# Fitting an antibody to a basic, partly hydrophobic face of a RelE/ParE toxin

This site posed a problem of mixed chemistry. Its largely helical surface set arginines and lysines right beside phenylalanines, leucines and valines, so a binder had to accommodate both charges that are costly to strip of water and nonpolar groups that readily shed it. The target was a type II toxin-antitoxin system RelE/ParE family toxin from unclassified Candidatus Bathyarchaeota, and the binder was an antibody Fv.

Target sequence, possibly one domain of the protein: MNRKYRIEFTPRFRRRFKALSRDVQVRILRKVKLLQDDPYLGKPLRGEWRGIYSLRIGNFRVLYQLKDDCVFLLTVAHRKRIYQRQS

Starting Fv: VH: QVQLVESGGGVVRPGRSLRLSCAASGFTFSDYEMNWVRQAPGKGLEWVAYILDDGSRKYYRDSVKGRFTISRDDSKNTLYLQMNSLRTEDTAVYYCARDIFEFNISSGLLTYIDVWGLGTTVTVSS VL: DIVMTQSPLSLSVTPGEPASISCRSSQSVVTELGTTRLDWYLQKPGHSPQLLIYLLSNRYSGVPDRFSGSGSGTEYTLKISRVEAEDVGVYYCMQNVNQLRTFGQGTKLEIK

The predicted pose of the binder on its target:
Amino acid sequence: MNRKYRIEFTPRFRRRFKALSRDVQVRILRKVKLLQDDPYLGKPLRGEWRGIYSLRIGNFRVLYQLKDDCVFLLTVAHRKRIYQRQS
Amino acid sequence: QVQLVESGGGVVRPGRSLRLSCAASGFTFSDYEMNWVRQAPGKGLEWVAYILDDGSRKYYRDSVKGRFTISRDDSKNTLYLQMNSLRTEDTAVYYCARDIFEFNISSGLLTYIDVWGLGTTVTVSS
Amino acid sequence: DIVMTQSPLSLSVTPGEPASISCRSSQSVVTELGTTRLDWYLQKPGHSPQLLIYLLSNRYSGVPDRFSGSGSGTEYTLKISRVEAEDVGVYYCMQNVNQLRTFGQGTKLEIK
């Protein structure tokens, strides 16, 4: 491993993260930490979501984008709601 | 000075209602989760309710569910506890308390209650 | 609910001597990240509670270093290396694993 990526928490991610149960919050942080070593762990998305990855944590999904050496955590929600139109 | 000041306590009969208020100053109220904690005369501390900073989630101890409602008005820097169907066992000093919520990749999730108010007394008796 | 059980419920200590207060949880308060969600509070006579220790062993701002927290599994301890007159009051542990918090029943510390 020649490179370690930085993790950035966007305002939308922070707001949605705070609304989750503490158990889910801990599991998300544990798995998001892995993106520092391998930012391609998430599934690449298609269509209007092209350039965005989806990381699975149980029934939850974290959407993120990779720019240079930063992983930008864009949002988090339950899998049934993650791809709905967001404002 | 971070400060929390409760009000609205009093003496009421069982079955009646009271609304407690907590005025916050010295910090950005809308950035913080909040708690109500109570203490019956001569007894220990008992957590009552919790509200997220944006008000989207509320949590209650089982014994007050359906009777008490926590709410907040960020434009007035004020936390509320609406207490309906009061019982004698609800007699206590009620404290408003500020929650700290922080998270990062290294230390994980950091949460604790850091600042407590002065308390307001609720007495429920015949 | 996670039940928090403190012992002793009352403690009488000669000034300058150490004191130790135990708190036991009915189930683990340790997260998958290894963080122990156990806090300690002091309520001095006639006052509202104040935070002493958060997340097992972190002293809150202004708390003297004679206070320390430790523990493992379901057993946690608050230690005071040398008790002073200002330490009189009731000590509470609190679990903070989820949004549903619970306190221990309290330990009253008195000076002999």
């Amino acid at each position: 491993m020649n490179r370690k990526y930085r993790i950035e928490f966007t305002p939308r991610f922070r707001r949605r993260f705070k609304a989750l149960s503490r158990d889910v919050q801990v599991r998300i942080l544990r798995k998001v930490k892995l993106l520092q070593d391998d930012p391609y762990l998430g599934k690449p998305l298609r269509g209007e979501w092209r350039g965005i990855y989806s990381l699975r944590i149980g029934n939850f999904r974290v959407l993120y984008q990779l720019k240079d050496d930063c992983v930008f955590l864009l949002t988090v929600a339950h899998r049934k709601r993650i791809y709905q139109r967001q404002s | 000075q971070v400060q929390l000041v409760e009000s609205g306590g009093g003496v009421v009969r069982p079955g009646r209602s009271l609304r407690l208020s907590c005025a916050a100053s010295g910090f950005t109220f809308s950035d913080y989760e909040m708690n109500w904690v109570r203490q019956a005369p001569g007894k220990g501390l008992e957590w009552v309710a919790y509200i997220l900073d944006d008000g989207s989630r509320k949590y209650y101890r089982d014994s007050v569910k359906g009777r008490f409602t926590i709410s907040r008005d960020d434009s007035k820097n004020t936390l509320y506890l609406q207490m309906n169907s009061l019982r004698t066992e609800d007699t206590a000093v009620y404290y408003c308390a500020r929650d700290i919520f922080e998270f990062n990749i290294s230390s994980g999730l950091l949460t604790y209650i850091d600042v407590w108010g002065l308390g307001t007394t609720v007495t429920v008796s015949s | 609910d996670i039940v928090m059980t403190q012992s002793p419920l009352s403690l009488s200590v000669t000034p300058g001597e150490p004191a130790s207060i135990s708190c036991r949880s009915s189930q683990s308060v340790v997260t998958e990240l290894g963080t122990t969600r156990l806090d300690w509070y002091l309520q001095k006579p006639g006052h509202s509670p104040q935070l002493l220790i958060y997340l097992l062993s972190n002293r809150y701002s202004g708390v003297p270093d004679r206070f320390s927290g430790s523990g493992s599994g379901t057993e946690y301890t608050l230690k005071i290396s040398r008790v002073e007159a200002e330490d009189v009051g009731v000590y509470y542990c609190m679990q903070n694993v989820n949004q549903l918090r619970t306190f221990g029943q309290g330990t009253k510390l008195e000076i002999k």

All structures and binding verdicts came from computed predictions, not measurements. Antibody residues are marked heavy or light and numbered sequentially along each chain; all others belong to the target.

At the start, heavy F101, F103, I105 and L109 of CDR-H3 covered a patch that included target I7, F9, F17 and L29. Heavy E33 and D53 paired with target K18, CDR-L1 lay against V26, R27 and R30, and both chains surrounded R22. Each candidate was built on the current lead, initially this Fv, and compared with it.

## 1. Heavy L109E

Heavy L109E ranked far lower than the starting design. The CDR-H3 leucine had rested against target R22 and Q25, whereas the glutamate variant could not be placed reliably. An acid might seem suited to a nearby arginine, but burying it beside the nonpolar patch probably cost too much.

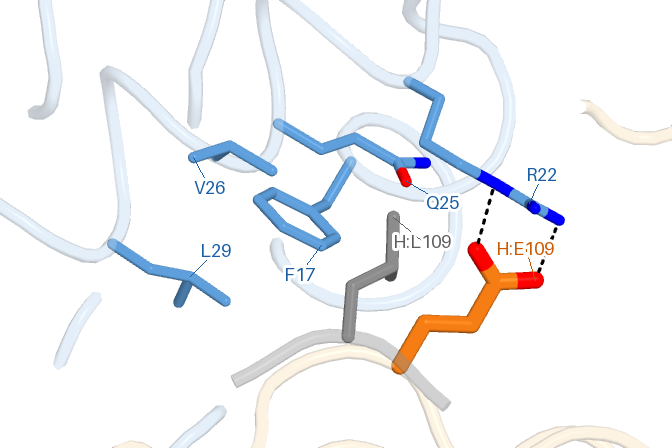
Heavy L109E near target F17, R22, Q25, V26 and L29, with the old side chain gray, the new one orange and target residues blue. Dashes in these pictures mark polar contacts in a single prediction; a bond that most other predictions lack is treated as absent in the text.

## 2. Heavy L52D + heavy S56Y + heavy F101H

With heavy L52D + heavy S56Y + heavy F101H, computed binding went down sharply. In CDR-H2, heavy L52 had contacted K18 and A19 while heavy S56 grazed A19; heavy F101 had lain against F17, K18 and Q25. No dependable complex emerged. Losing two hydrophobic side chains was a plausible cause, but no single substitution could be blamed.

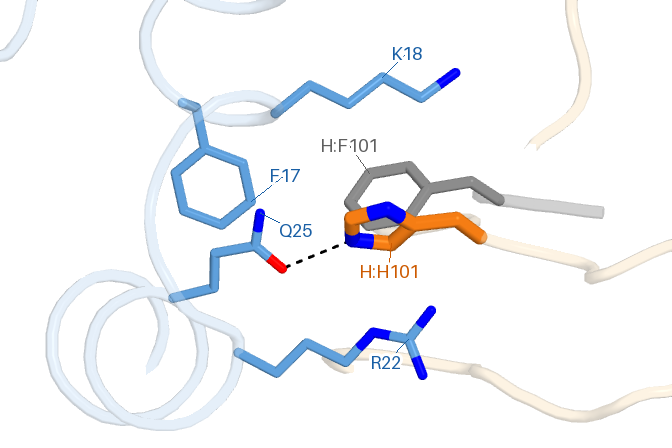
Heavy F101H beside target F17, K18, R22 and Q25.

## 3. Heavy D53E + heavy I105N + light L33T

The candidate carrying heavy D53E + heavy I105N + light L33T was less likely to bind, by the model. It lengthened an acid paired with K18 and put polar groups where heavy I105 had met I7, F9 and K33 and light L33 had met V26 and R30. Reduced nonpolar coverage may have mattered, though the new binding geometry was uncertain.

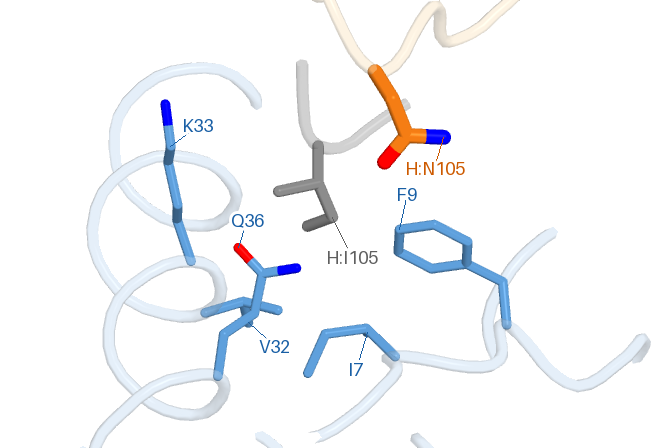
Heavy I105N, overlaid on the earlier design's pose, with target I7, F9, V32, K33 and Q36.

## 4. Heavy F103P

Heavy F103P left computed binding about level. The phenylalanine had reached F9, R14, F17 and L29, of which proline kept only F9 and F17. Meanwhile heavy E102 gained a salt bridge to R14 and heavy E33 settled against K18, perhaps compensating for the smaller footprint. The substitution was not carried forward.

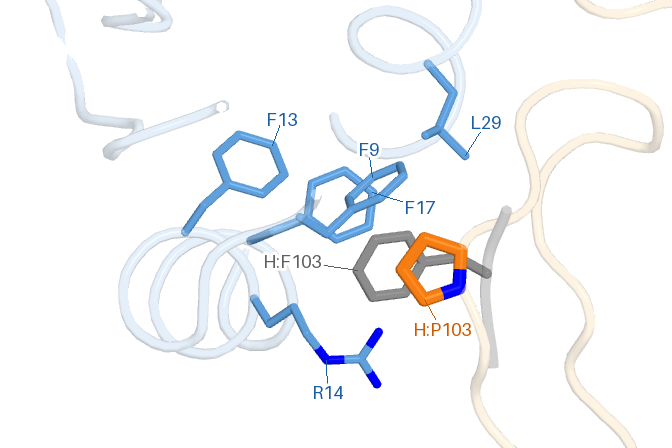
Heavy F103P among target F9, F13, R14, F17 and L29.

## 5. Heavy L52E + heavy T111W + light R101Q

Heavy L52E + heavy T111W + light R101Q was computed to be strongly unfavorable. Heavy L52 had touched K18 and A19, heavy T111 had skimmed R22, and light R101 had held a positive charge near that same arginine. Any relief of repulsion was presumably outweighed by other effects, such as tryptophan's bulk or the lost leucine, but there was no trustworthy structure to check.

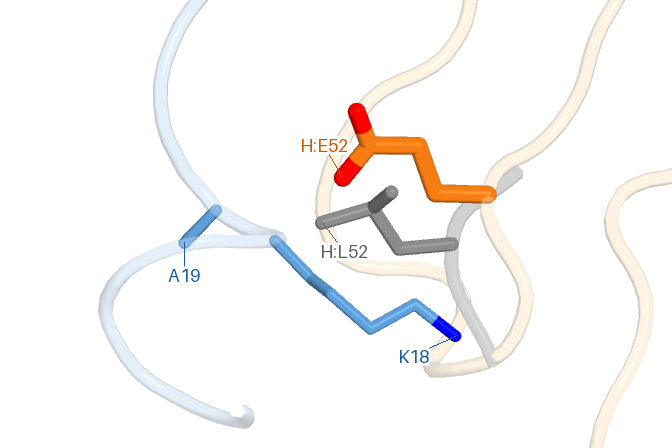
Heavy L52E next to target K18 and A19.

## 6. Light L33Y

Light L33Y ranked higher and became the current lead. This CDR-L1 leucine had contacted V26 and R30; tyrosine lay against L29 and R30 instead, and heavy L109 picked up F17 and V26. A broad ring with a polar tip likely suited this boundary between a target leucine and arginine, and may have helped seat CDR-H3.

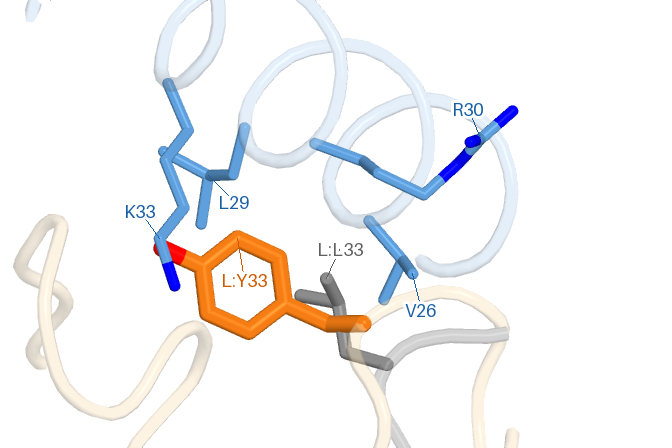
Light L33Y with target V26, L29, R30 and K33.

## 7. Heavy L109H

Heavy L109H was expected to reduce affinity greatly. In the current lead, the leucine nestled among F17, R22, Q25, V26 and L29, while histidine gave no convincing bound arrangement. Together with the glutamate result, this suggested that the position needed a nonpolar side chain of leucine's shape.

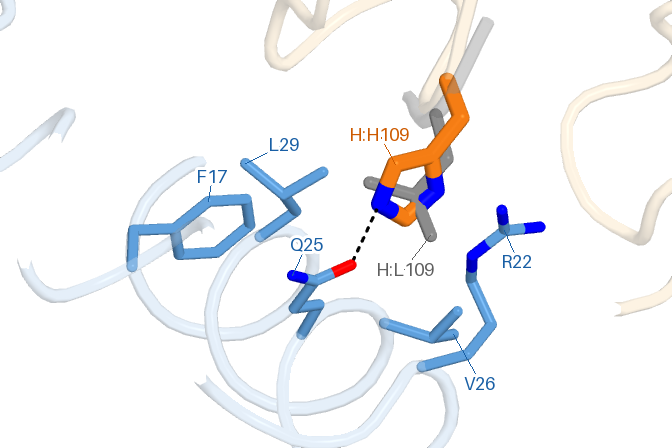
Heavy L109H amid target F17, R22, Q25, V26 and L29.

## 8. Heavy F101R + light R37Y + light V97I

Combining heavy F101R + light R37Y + light V97I made the Fv far less likely to bind, by the model. Heavy F101 had covered F17, K18 and Q25, light R37 of CDR-L1 had sat near R22, and light V97 of CDR-L3 had just reached R22. The variant's placement was unresolved. Putting an arginine beside target K18 was chemically suspect, but this candidate alone could not separate the three effects.

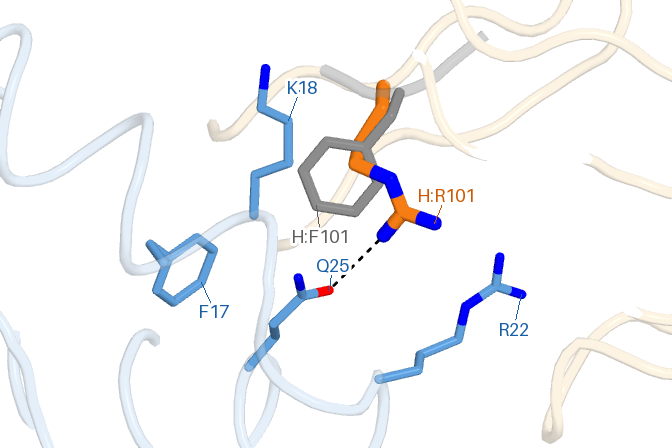
Heavy F101R beside target F17, K18, R22 and Q25.

## 9. Light T31D + light R37Y + light V97I

With light T31D + light R37Y + light V97I, computed binding went up markedly, and all three joined light L33Y in the current lead. Light D31 kept threonine's contact with V26. Light Y37 only brushed R22 but removed a like charge beside it, and light I97 turned a marginal contact into a hydrogen bond from its backbone to R22.

Elsewhere, light E32 reached R30, and light Y33 added V26 and a hydrogen bond to the L29 backbone. Heavy F103 lost a contact with F13, as did heavy L109 with L29. A less positive light chain plausibly suited this basic surface, though no substitution was isolated. Since two were shared with candidate 8, heavy F101R became the likeliest cause of that earlier drop.

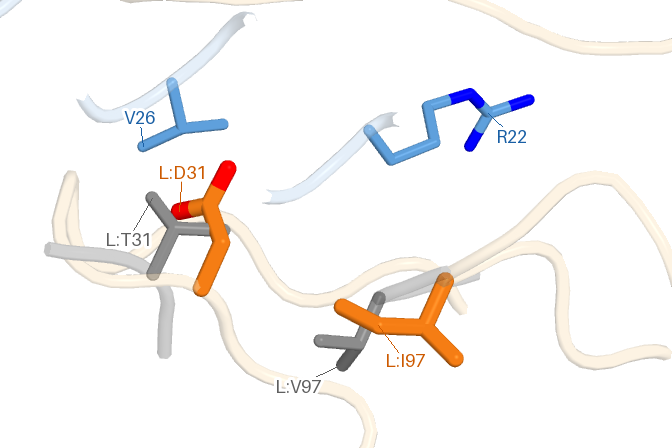
Light T31D + light V97I with target R22 and V26.

## 10. Heavy E33D + heavy R57Y + light N98G

Heavy E33D + heavy R57Y + light N98G ranked lower than the current lead. The shorter CDR-H1 acid still paired with K18, and light G98, like the asparagine, scarcely met R22. Heavy Y57 stayed against A19 but lacked arginine's hydrogen bond to its backbone. Light I97 also lost its bond to R22. These two losses may have outweighed a new bond from the heavy F101 backbone to R14.

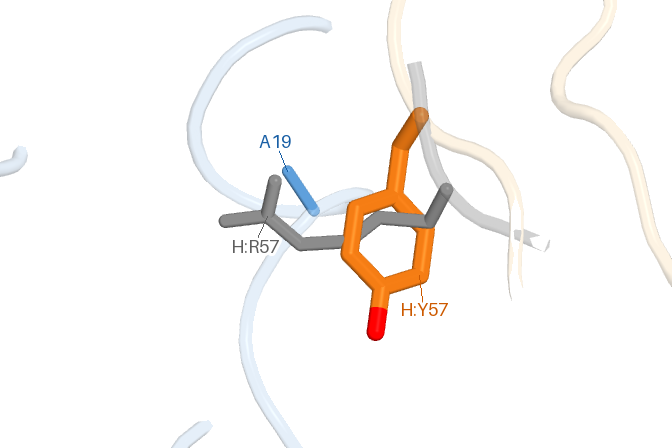
Heavy R57Y next to target A19.

## 11. Heavy T111D

Heavy T111D was computed to be unfavorable. Where the CDR-H3 threonine had hardly touched R22, aspartate lay against it and formed a salt bridge. Light R101 no longer crowded that arginine, and some packing was added elsewhere. However, light N96 lost its hydrogen bond to R22 and heavy F101 left F17, so the new ion pair apparently came at the expense of more useful interactions.

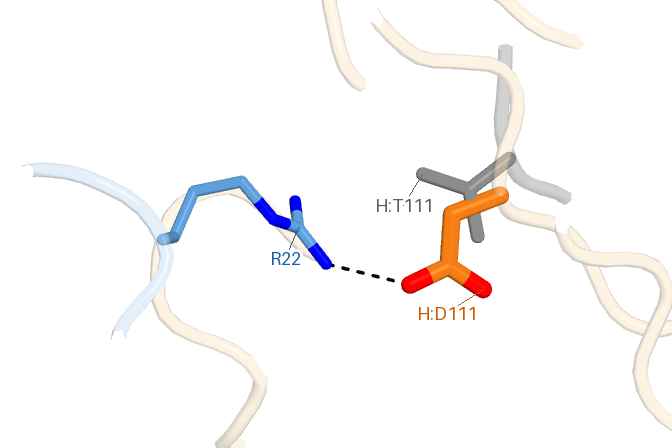
Heavy T111D beside target R22.

## 12. Heavy I105D

Heavy I105D sent computed binding down steeply. Isoleucine had contacted I7, K33 and Q36. Aspartate hydrogen-bonded to Q36 and the I7 backbone but lost K33, and heavy L109 came away from F17, Q25 and V26. The polar gains, including a salt bridge from light E32 to R27, seemingly could not repay the loosened CDR-H3 packing.

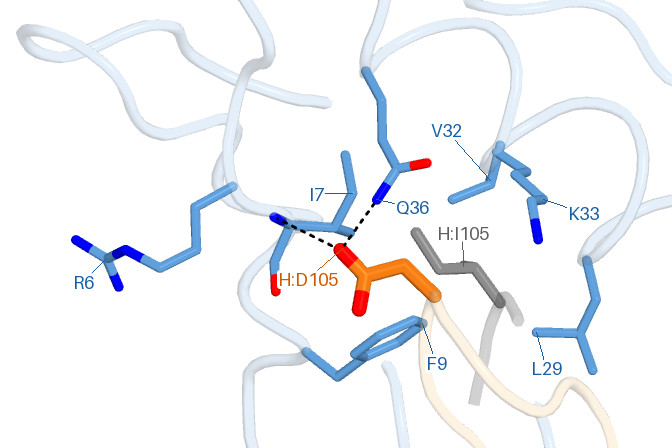
Heavy I105D among target I7, F9, V32, K33 and Q36.

## 13. Heavy N104G

Heavy N104G ranked about even with the current lead and was not kept. Asparagine and glycine both made only glancing contact with F9 and L29, suggesting that this CDR-H3 side chain contributed little.

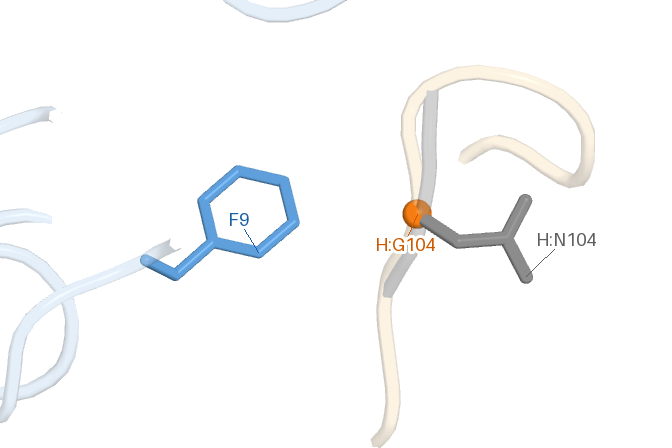
Heavy N104G near target F9.

## 14. Heavy S56R + heavy I105V + light Y33V

Heavy S56R + heavy I105V + light Y33V was expected to reduce affinity substantially. Heavy R56 found no stable partner where serine had grazed A19, and heavy V105 kept I7 and K33 but lost Q36. Light V33 retained only V26, giving up L29, R30 and the backbone hydrogen bond. Contacts also shifted at heavy L109 and light E32. Removing the tyrosine probably contributed, given candidate 6, although its share was not isolated.

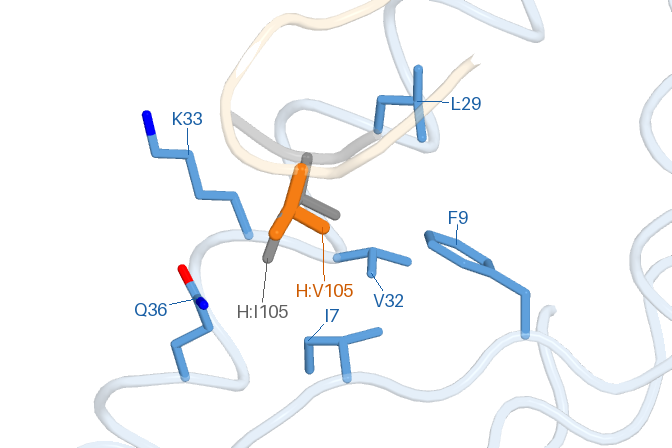
Heavy I105V with target I7, F9, V32, K33 and Q36.

## 15. Heavy S106G

After heavy S106G, computed binding was essentially unchanged, and the current lead stayed. Neither serine nor glycine did more than brush K33, consistent with a peripheral position in CDR-H3.

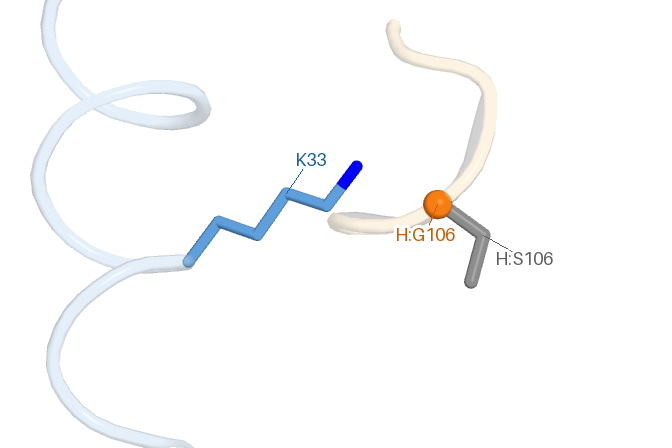
Heavy S106G near target K33.

## The final design and what the predictions favored

The best design was candidate 9, carrying light T31D + light L33Y + light R37Y + light V97I with an unchanged heavy chain. It ranked far higher than the start, and its interface was predicted with confidence.

Final Fv: VH: QVQLVESGGGVVRPGRSLRLSCAASGFTFSDYEMNWVRQAPGKGLEWVAYILDDGSRKYYRDSVKGRFTISRDDSKNTLYLQMNSLRTEDTAVYYCARDIFEFNISSGLLTYIDVWGLGTTVTVSS VL: DIVMTQSPLSLSVTPGEPASISCRSSQSVVDEYGTTYLDWYLQKPGHSPQLLIYLLSNRYSGVPDRFSGSGSGTEYTLKISRVEAEDVGVYYCMQNINQLRTFGQGTKLEIK

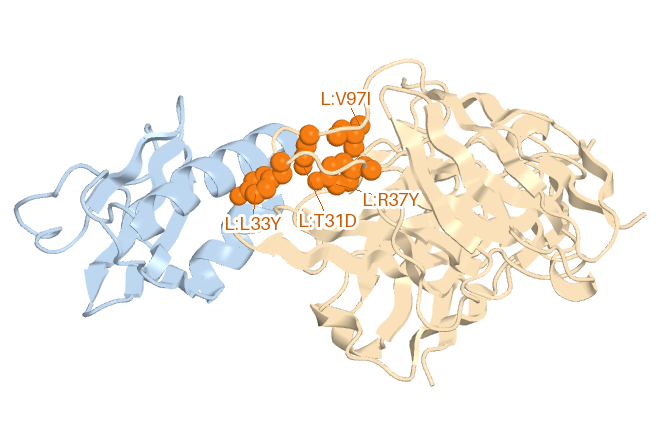
The whole final complex, with the target pale blue, the binder pale orange and side chains that differ from the start as orange spheres.

The predictions favored a hydrophobic CDR-H3, with leucine at heavy 109 against F17, Q25 and V26, isoleucine at heavy 105 against I7, K33 and Q36, and probably phenylalanine at heavy 101 against F17 and K18. Heavy 103 tolerated proline, and heavy 104 and 106 tolerated glycine. At light 33, they preferred a tyrosine spanning V26, L29 and R30.

Around that core, the favored design met target K18 with the acids heavy E33 and D53, and target R30 with light E32. Heavy R57 hydrogen-bonded to the A19 backbone, while light N96 and I97 held target R22 through hydrogen bonds, with one fewer positive charge nearby. The changes to avoid were polar or charged groups at heavy 105 and 109, probably also at heavy 52 and 101, and new salt bridges that displaced existing packing or hydrogen bonds.